Biochemist: The target is the glycine cleavage system H protein from Lentisphaerota: MKRYTKEHEWVEIKGTEAYIGVTAFAAKELGDITFVEMQPEGTDLIIGDVLGTIESVKAASDVYSPISGTVAAINTDLEEEPGIINNSPEEKGWVCKLDNIDLVELDELMTKEQYDKYLKETSTPSKK

The starting nanobody, numbered sequentially along its chain, is: EVQLVESGGGLVQPGGSLRLSCAASGRTSSINVMAWFRQAPGQEREFVAGILLKYDVPLYADSVRGRFTNSRDNSKNTLYLQMNSLRAEDTAVYYCAALESGRIPRRLLASDFDYWGQGTLVTVSS

Folding the sequences together gives this model.
């Protein structure tokens, strides 16, 4: 089950851990991703803290933590192949996982349907 | 303030099946995780399976994945464990446990759980 932020992050609970990444929309807007840097393992985060930075040929963007927790691991595949985020943003392109999580915090995040509606309302829905 | 009552244990042949039940009562609204642990003679209690009650996220120990299935009945506050393809090494006393609200530990150790049932014996023998 995934939840989404207005800043275009996603979180998915797998077992007792939360996987975090950026949405397909965000990856498309950034373009070819060239560099990823996440907070190291053991970092304690609260909702809205900067989890890390993603850089592309066009731009750099902060990634904000959707929930509170402790960094359990970063996706080390992204060190050599940051383009995984472009090709598989919401699966293999996870950037970080957290432990010590509180599932109640997910209640404030958008479902897939709410996020899709948010995109249409805040992005120009025109095909142009 | 939470009471847990297990049932469904018994004697079964290798390859057989059993279904355990755990009925929860009392102040259950604060329970975050319900789980099954087991303890064989001379061993520590080990995690078997569980459910994160918010969003019904299932958890399984590697030794039972694919053979055991969690489920629950929200109307009865009951957790079930369907145990299939039972083996001699599954012989143990099975305990139901509950963890109150708070952060979810990375590893679900017996010491993390606040409430315990009395246990139900499962014997897998020919």
């Amino acid at each position: 089950m995934k939840r989404y932020t207005k800043e275009h992050e996603w979180v998915e609970i797998k077992g007792t851990e939360a996987y975090i990444g950026v949405t397909a929309f965000a990856a498309k807007e950034l373009g070819d991703i060239t560099f990823v840097e996440m907070q190291p393992e053991g970092t304690d985060l609260i909702i809205g803290d900067v989890l890390g930075t993603i850089e592309s040929v066009k731009a750099a963007s902060d990634v904000y933590s959707p929930i509170s927790g402790t960094v359990a691991a970063i996706n080390t595949d992204l060190e050599e192949e940051p383009g995984i985020i472009n090709n598989s943003p919401e699966e293999k392109g996870w950037v970080c996982k957290l432990d010590n999580i509180d599932l109640v915090e997910l209640d404030e995040l958008m479902t897939k349907e709410q996020y899709d509606k948010y995109l249409k309302e805040t992005s120009t829905p025109s095909k142009k | 303030e939470v009471q847990l009552v297990e049932s469904g244990g018994g004697l079964v042949q290798p390859g057989g099946s059993l279904r355990l039940s755990c009925a929860a009562s009392g102040r259950t609204s604060s329970i975050n995780v319900m789980a099954w642990f087991r303890q064989a003679p001379g061993q520590e209690r080990e995690f078997v399976a569980g459910i994160l009650l918010k969003y019904d996220v299932p958890l399984y120990a590697d030794s039972v994945r694919g053979r055991f299935t969690n489920s629950r009945d929200n109307s009865k506050n009951t957790l079930y464990l369907q145990m299939n393809s039972l083996r001699a090494e599954d012989t143990a006393v099975y305990y139901c446990a509950a963890l109150e609200s708070g952060r979810i530990p990375r590893r679900l150790l017996a010491s993390d759980f606040d409430y315990w049932g009395q246990g139900t014996l499962v014997t897998v023998s020919s």

Structural biologist: All structures and binding effects here are computed predictions, not measurements.

Biochemist: Would Pro105Arg be a step backward for this binder?

Structural biologist: Yes, predicted binding worsens greatly. This CDR3 proline only grazes target Thr16, yet the arginine variant has no reliable docking position. Proline restricts the backbone, so it may be shaping the loop. The starting design remains the parent, the best so far.

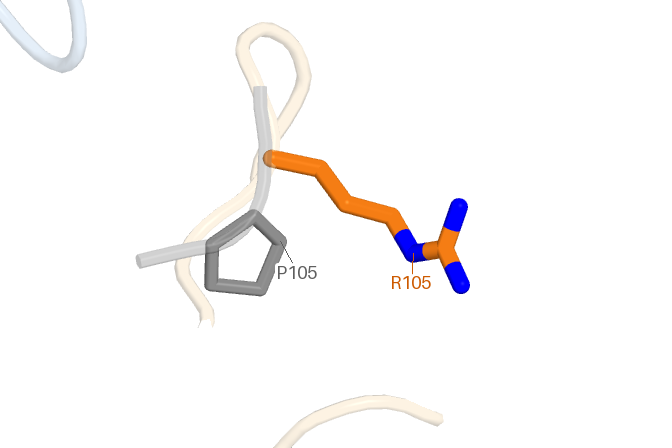
Pro105Arg overlaid on the parent's pose, old side chain gray and new orange, with no target residue (blue in these close-ups) near enough to draw. Only one of the repeated predictions is pictured each time, with dashes for its possible hydrogen bonds; a bond that most other predictions lack is treated as absent in the text.

Biochemist: Does Ser30Asp/Arg103Lys/Ile104Asn/Pro105Ile gain or lose affinity?

Structural biologist: It loses a lot of predicted affinity and cannot be placed reliably. In the parent, CDR1's Ser30 makes no steady contact, Arg103 hydrogen-bonds to the target's Asn100 backbone, and Ile104 rests against target Thr16 and Ile101. Polar asparagine may suit that spot poorly, but four simultaneous edits leave the cause open.

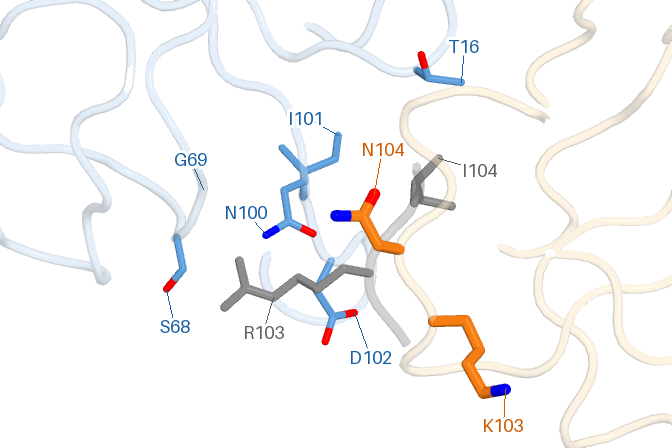
Arg103Lys and Ile104Asn overlaid on the parent's pose, near target Thr16, Asn100, Ile101 and Asp102.

Biochemist: Does Lys54Phe make the binder stickier?

Structural biologist: No, much less sticky in the prediction. Lys54, in CDR2, lies along target Leu103 and Val104 and forms a salt bridge with target Asp107. A rigid, uncharged ring cannot make that pairing, which may be why no convincing complex emerges.

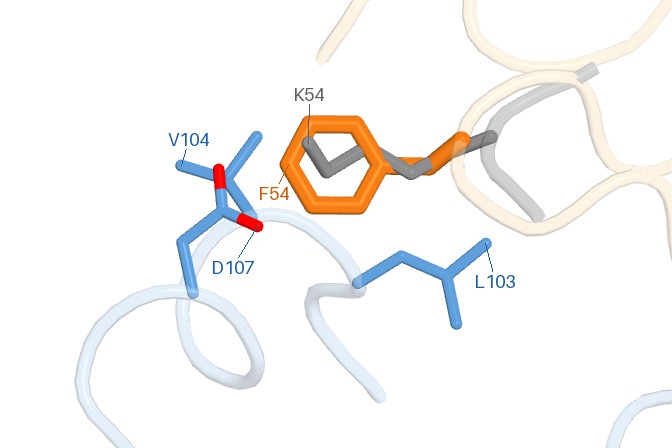
Lys54Phe beside target Leu103, Val104 and Asp107.

Biochemist: Is binding gained or reduced with Tyr55Leu?

Structural biologist: Reduced, the model says. CDR2's Tyr55 touches target Met1 and Leu106 and hydrogen-bonds to target Asp107. Leucine has no hydroxyl to offer, which may matter in this parent, and the variant's placement is uncertain.

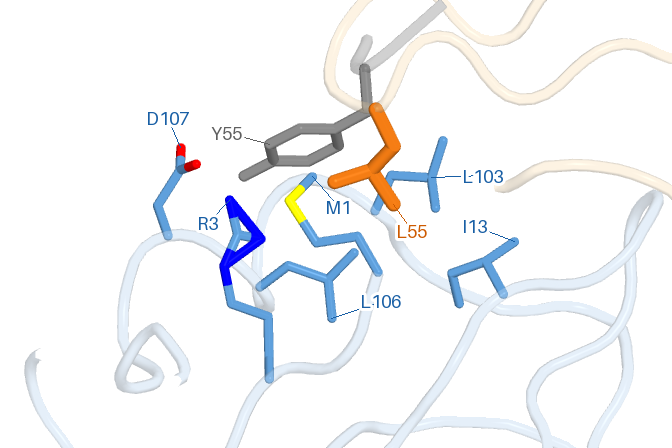
Tyr55Leu near target Met1, Leu106 and Asp107.

Biochemist: If we swap in Lys54Gly/Tyr55Leu/Leu59Ser/Arg106Ile, does the binder hold on differently?

Structural biologist: Yes, it is expected to lose hold badly, with no dependable binding arrangement. Both side chains that bond to target Asp107 are gone. So are Leu59, which meets target Gly15 and Thr16, and Arg106, which meets target Asp99. Their shares of the damage cannot be separated.

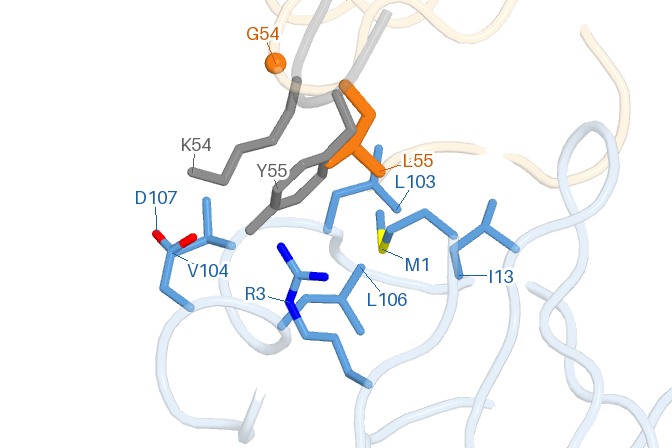
Tyr55Leu and Lys54Gly overlaid on the parent's pose, near target Leu103, Val104, Leu106 and Asp107.

Biochemist: How does Gly102Ser compare with the parent?

Structural biologist: It probably outperforms it in predicted binding, and becomes the new parent. The CDR3 glycine only brushes target Ile101 and Asp102. Serine hydrogen-bonds to that aspartate and pairs backbone to backbone with target Leu103. Binder Arg103 gains a salt bridge to target Asp102, and binder Ile104 reaches target Leu103, although Leu52 and Lys54 give up some packing. A small polar residue seems to anchor the loop at the start of the target's helix.

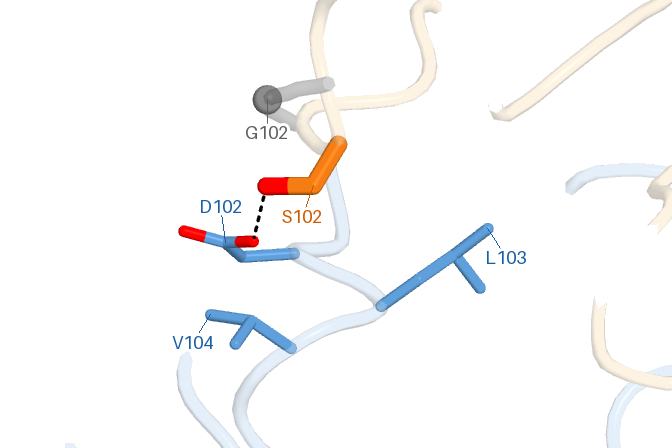
Gly102Ser beside target Asp102, Leu103 and Val104, with the old binder overlaid on the new pose.

Biochemist: Would Val57Tyr set the binder back?

Structural biologist: Yes, modelled binding worsens. CDR2's Val57 sits against target Ile13 and Gly15. Tyrosine adds a hydrogen bond to the Gly15 backbone but leaves Ile13, and binder Arg103 loses its salt bridge. Here the new bond apparently fails to cover those losses, so valine stays.

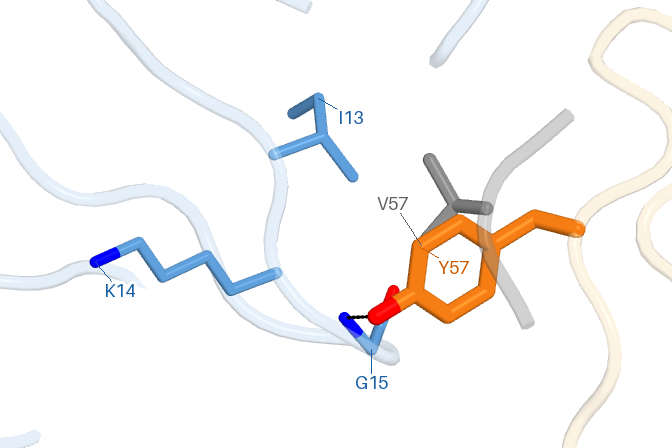
Val57Tyr beside target Ile13, Lys14 and Gly15.

Biochemist: Does Tyr55Phe/Pro105Ile gain or lose affinity?

Structural biologist: It loses heavily in computed affinity, and its docking is unresolved. Phenylalanine keeps the ring that lies against target Leu103 and Leu106 but lacks the hydroxyl for bonding to target Asp107. The proline goes too, so either edit could be responsible.

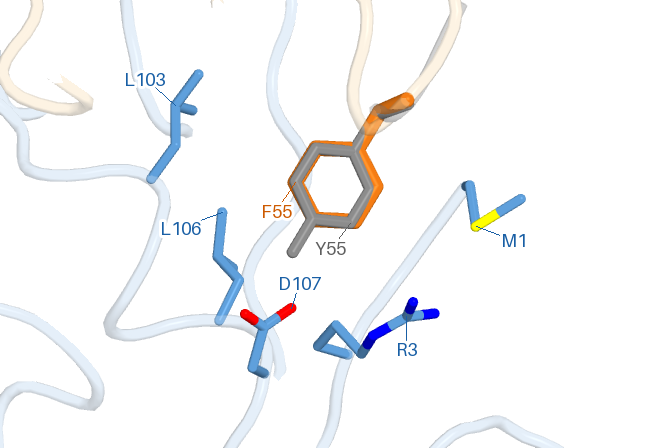
Tyr55Phe near target Leu103, Leu106 and Asp107.

Biochemist: Does Leu52Val/Arg103His make the binder stickier?

Structural biologist: Yes, it is predicted to be stickier, and both edits carry forward. In CDR2, Val52 settles against target Leu103, which leucine only skims in the parent. His103 trades arginine's salt bridge with target Asp102 for contact with target Asn100 and a hydrogen bond to the target's Ile101 backbone. Binder Asn32 also reaches target Leu103, while Leu59 leaves target Thr16. The fit may be snugger, but neither edit can be credited alone.

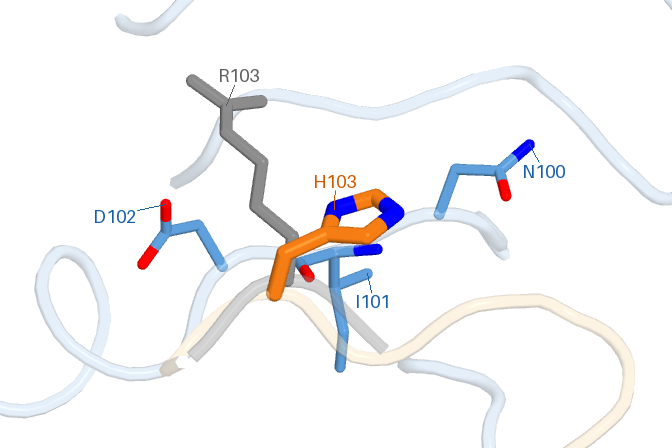
Arg103His beside target Asn100, Ile101 and Asp102.

Biochemist: Is binding gained or reduced with Val52Lys?

Structural biologist: Sharply reduced in the prediction, with no trustworthy complex. Valine offers target Leu103 a compact hydrophobic surface, whereas lysine would probably crowd the spot and partly bury a charge.

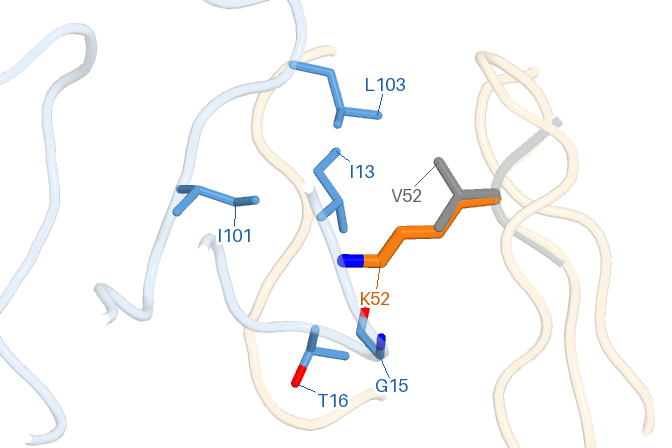
Val52Lys overlaid on the parent's pose, near target Ile13, Ile101 and Leu103.

Biochemist: If we go back with Ser102Gly, does the binder hold on differently?

Structural biologist: Yes, its predicted hold is far weaker, and it finds no settled position. Glycine cannot make serine's side-chain bond to target Asp102, and its flexibility may loosen the backbone pairing with target Leu103. The serine has now been favored in two different backgrounds.

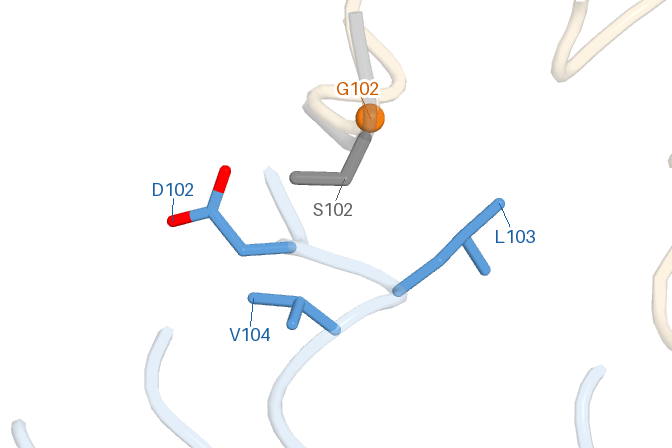
Ser102Gly beside target Asp102, Leu103 and Val104.

Biochemist: How does Leu108Ile compare with the parent?

Structural biologist: It probably underperforms by a wide margin in predicted binding. Both side chains touch target Thr16 from CDR3, so the contacts do not explain it. Isoleucine branches closer to the backbone, which might disturb the loop.

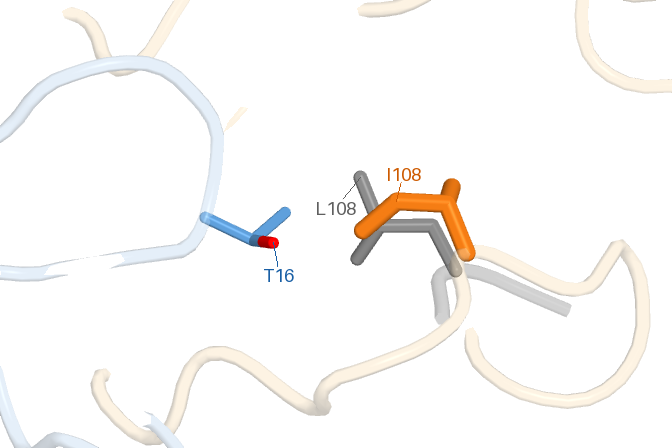
Leu108Ile beside target Thr16.

Biochemist: Would Tyr55Leu/Val57Tyr/His103Ile/Ile104Leu be a step backward?

Structural biologist: No, a predicted step forward, and it becomes the parent. Leu55 meets target Met1, Leu106 and Asp107 without tyrosine's hydrogen bonds. Tyr57 bonds to the target's Gly15 backbone, this time keeping contact with Ile13. Ile103 gives up histidine's hydrogen bond and lies against target Asn100 and Asp102. Leu104 retains contact with target Thr16 and Leu103 and the backbone pairing with Ile101. Binder Lys54 loses its salt bridge.

Tyr55Leu and Val57Tyr each fare worse alone in earlier parents, so their value seems to depend on their neighbors. Which edit drives the gain is unknown.

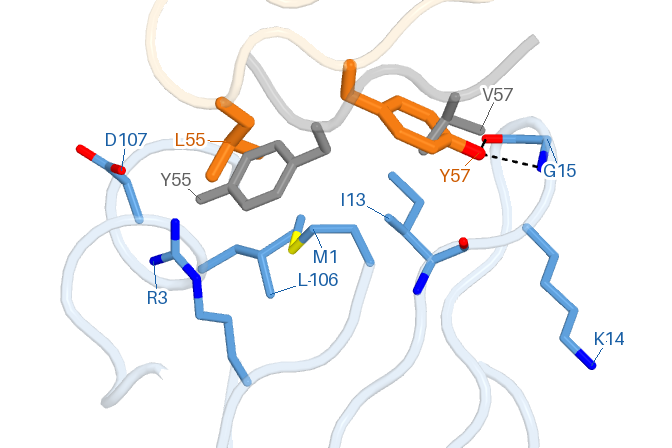
Tyr55Leu and Val57Tyr near target Met1, Ile13, Gly15, Leu106 and Asp107.

Biochemist: Does Ile103Met gain or lose affinity?

Structural biologist: It loses much of its predicted affinity. Methionine keeps contact with target Asn100 but not Asp102, and binder Arg106 loses its backbone hydrogen bond to Asn100. In this parent, the stiffer isoleucine may brace CDR3 better.

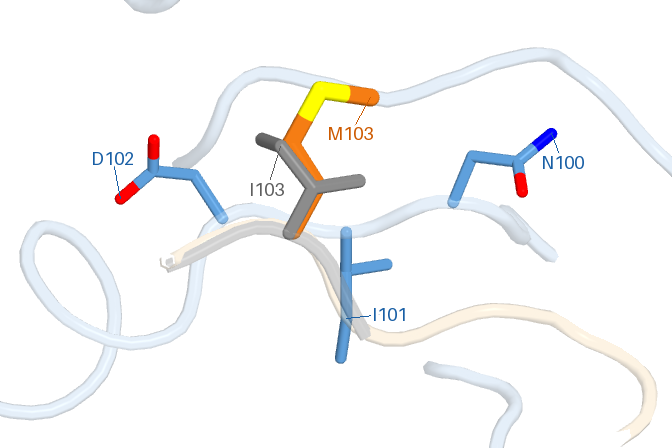
Ile103Met beside target Asn100, Ile101 and Asp102.

Biochemist: Does Leu59Tyr/Leu104Ile/Pro105Gln/Arg106Asn make the binder stickier?

Structural biologist: No, it is expected to be far less sticky, despite new contacts. Tyr59 reaches target Thr16, Ile104 adds packing with target Ile101, and Gln105 hydrogen-bonds to target Thr16 and Asn100. Asn106 also makes hydrogen bonds, but arginine's salt bridge to target Asp99 is gone. Binder Leu55 leaves target Leu106 and Asp107, and Tyr57 leaves target Ile13. Those losses, or the missing proline, may outweigh the additions.

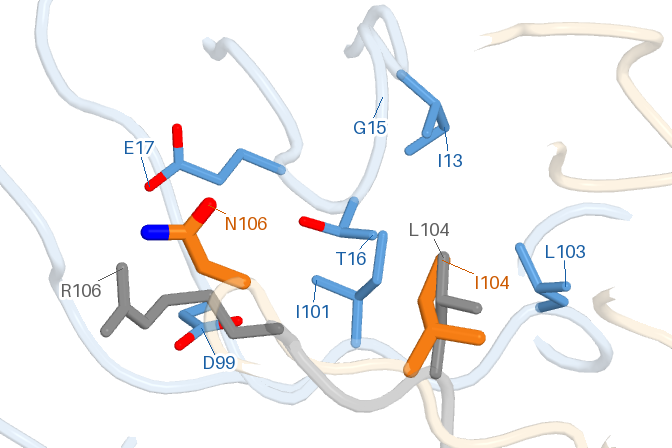
Leu104Ile and Arg106Asn near target Thr16, Glu17, Asp99, Ile101 and Leu103.

Biochemist: Which design comes out best overall?

Structural biologist: The one carrying Leu52Val/Tyr55Leu/Val57Tyr/Gly102Ser/Arg103Ile/Ile104Leu. It is predicted to bind far better than the start, with a confidently modelled interface: EVQLVESGGGLVQPGGSLRLSCAASGRTSSINVMAWFRQAPGQEREFVAGIVLKLDYPLYADSVRGRFTNSRDNSKNTLYLQMNSLRAEDTAVYYCAALESSILPRRLLASDFDYWGQGTLVTVSS

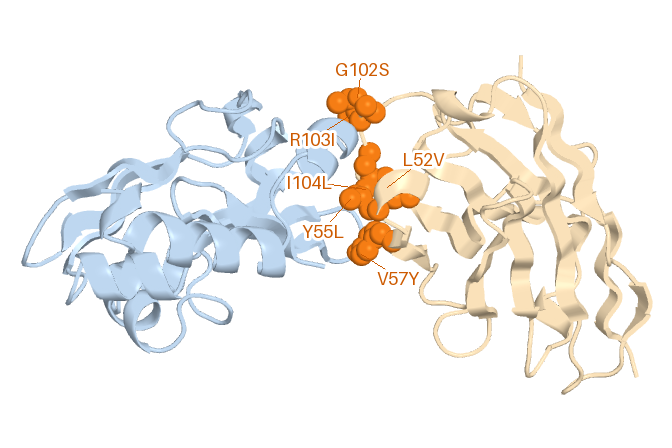
The whole final complex, target pale blue and binder pale orange, with side chains that differ from the start as orange spheres.

Biochemist: What does this target want from a binder?

Structural biologist: The predictions favor a CDR3 that follows the target's backbone from Asp99 to Leu103. The best-supported feature is a small hydrogen-bonding serine at binder position 102, facing target Asp102. Branched hydrophobic residues serve at binder 103 and 104, with proline at 105, arginine at 106 for target Asp99, and leucine at 108 for target Thr16.

In CDR2, they favor a compact hydrophobic residue at 52 against target Leu103, and leucine at 59 beside target Gly15. Leu55, facing target Met1 and Leu106, and Tyr57, facing target Ile13 and Gly15, are supported only together with the accompanying CDR3 edits.

They disfavor lysine at binder 52, phenylalanine at 54, glycine at 102, methionine at 103 and isoleucine at 108. Every variant replacing Pro105 also fares badly, though only arginine is tested there alone. Extra hydrogen bonds do not by themselves ensure better predicted binding, so judge each by what it displaces.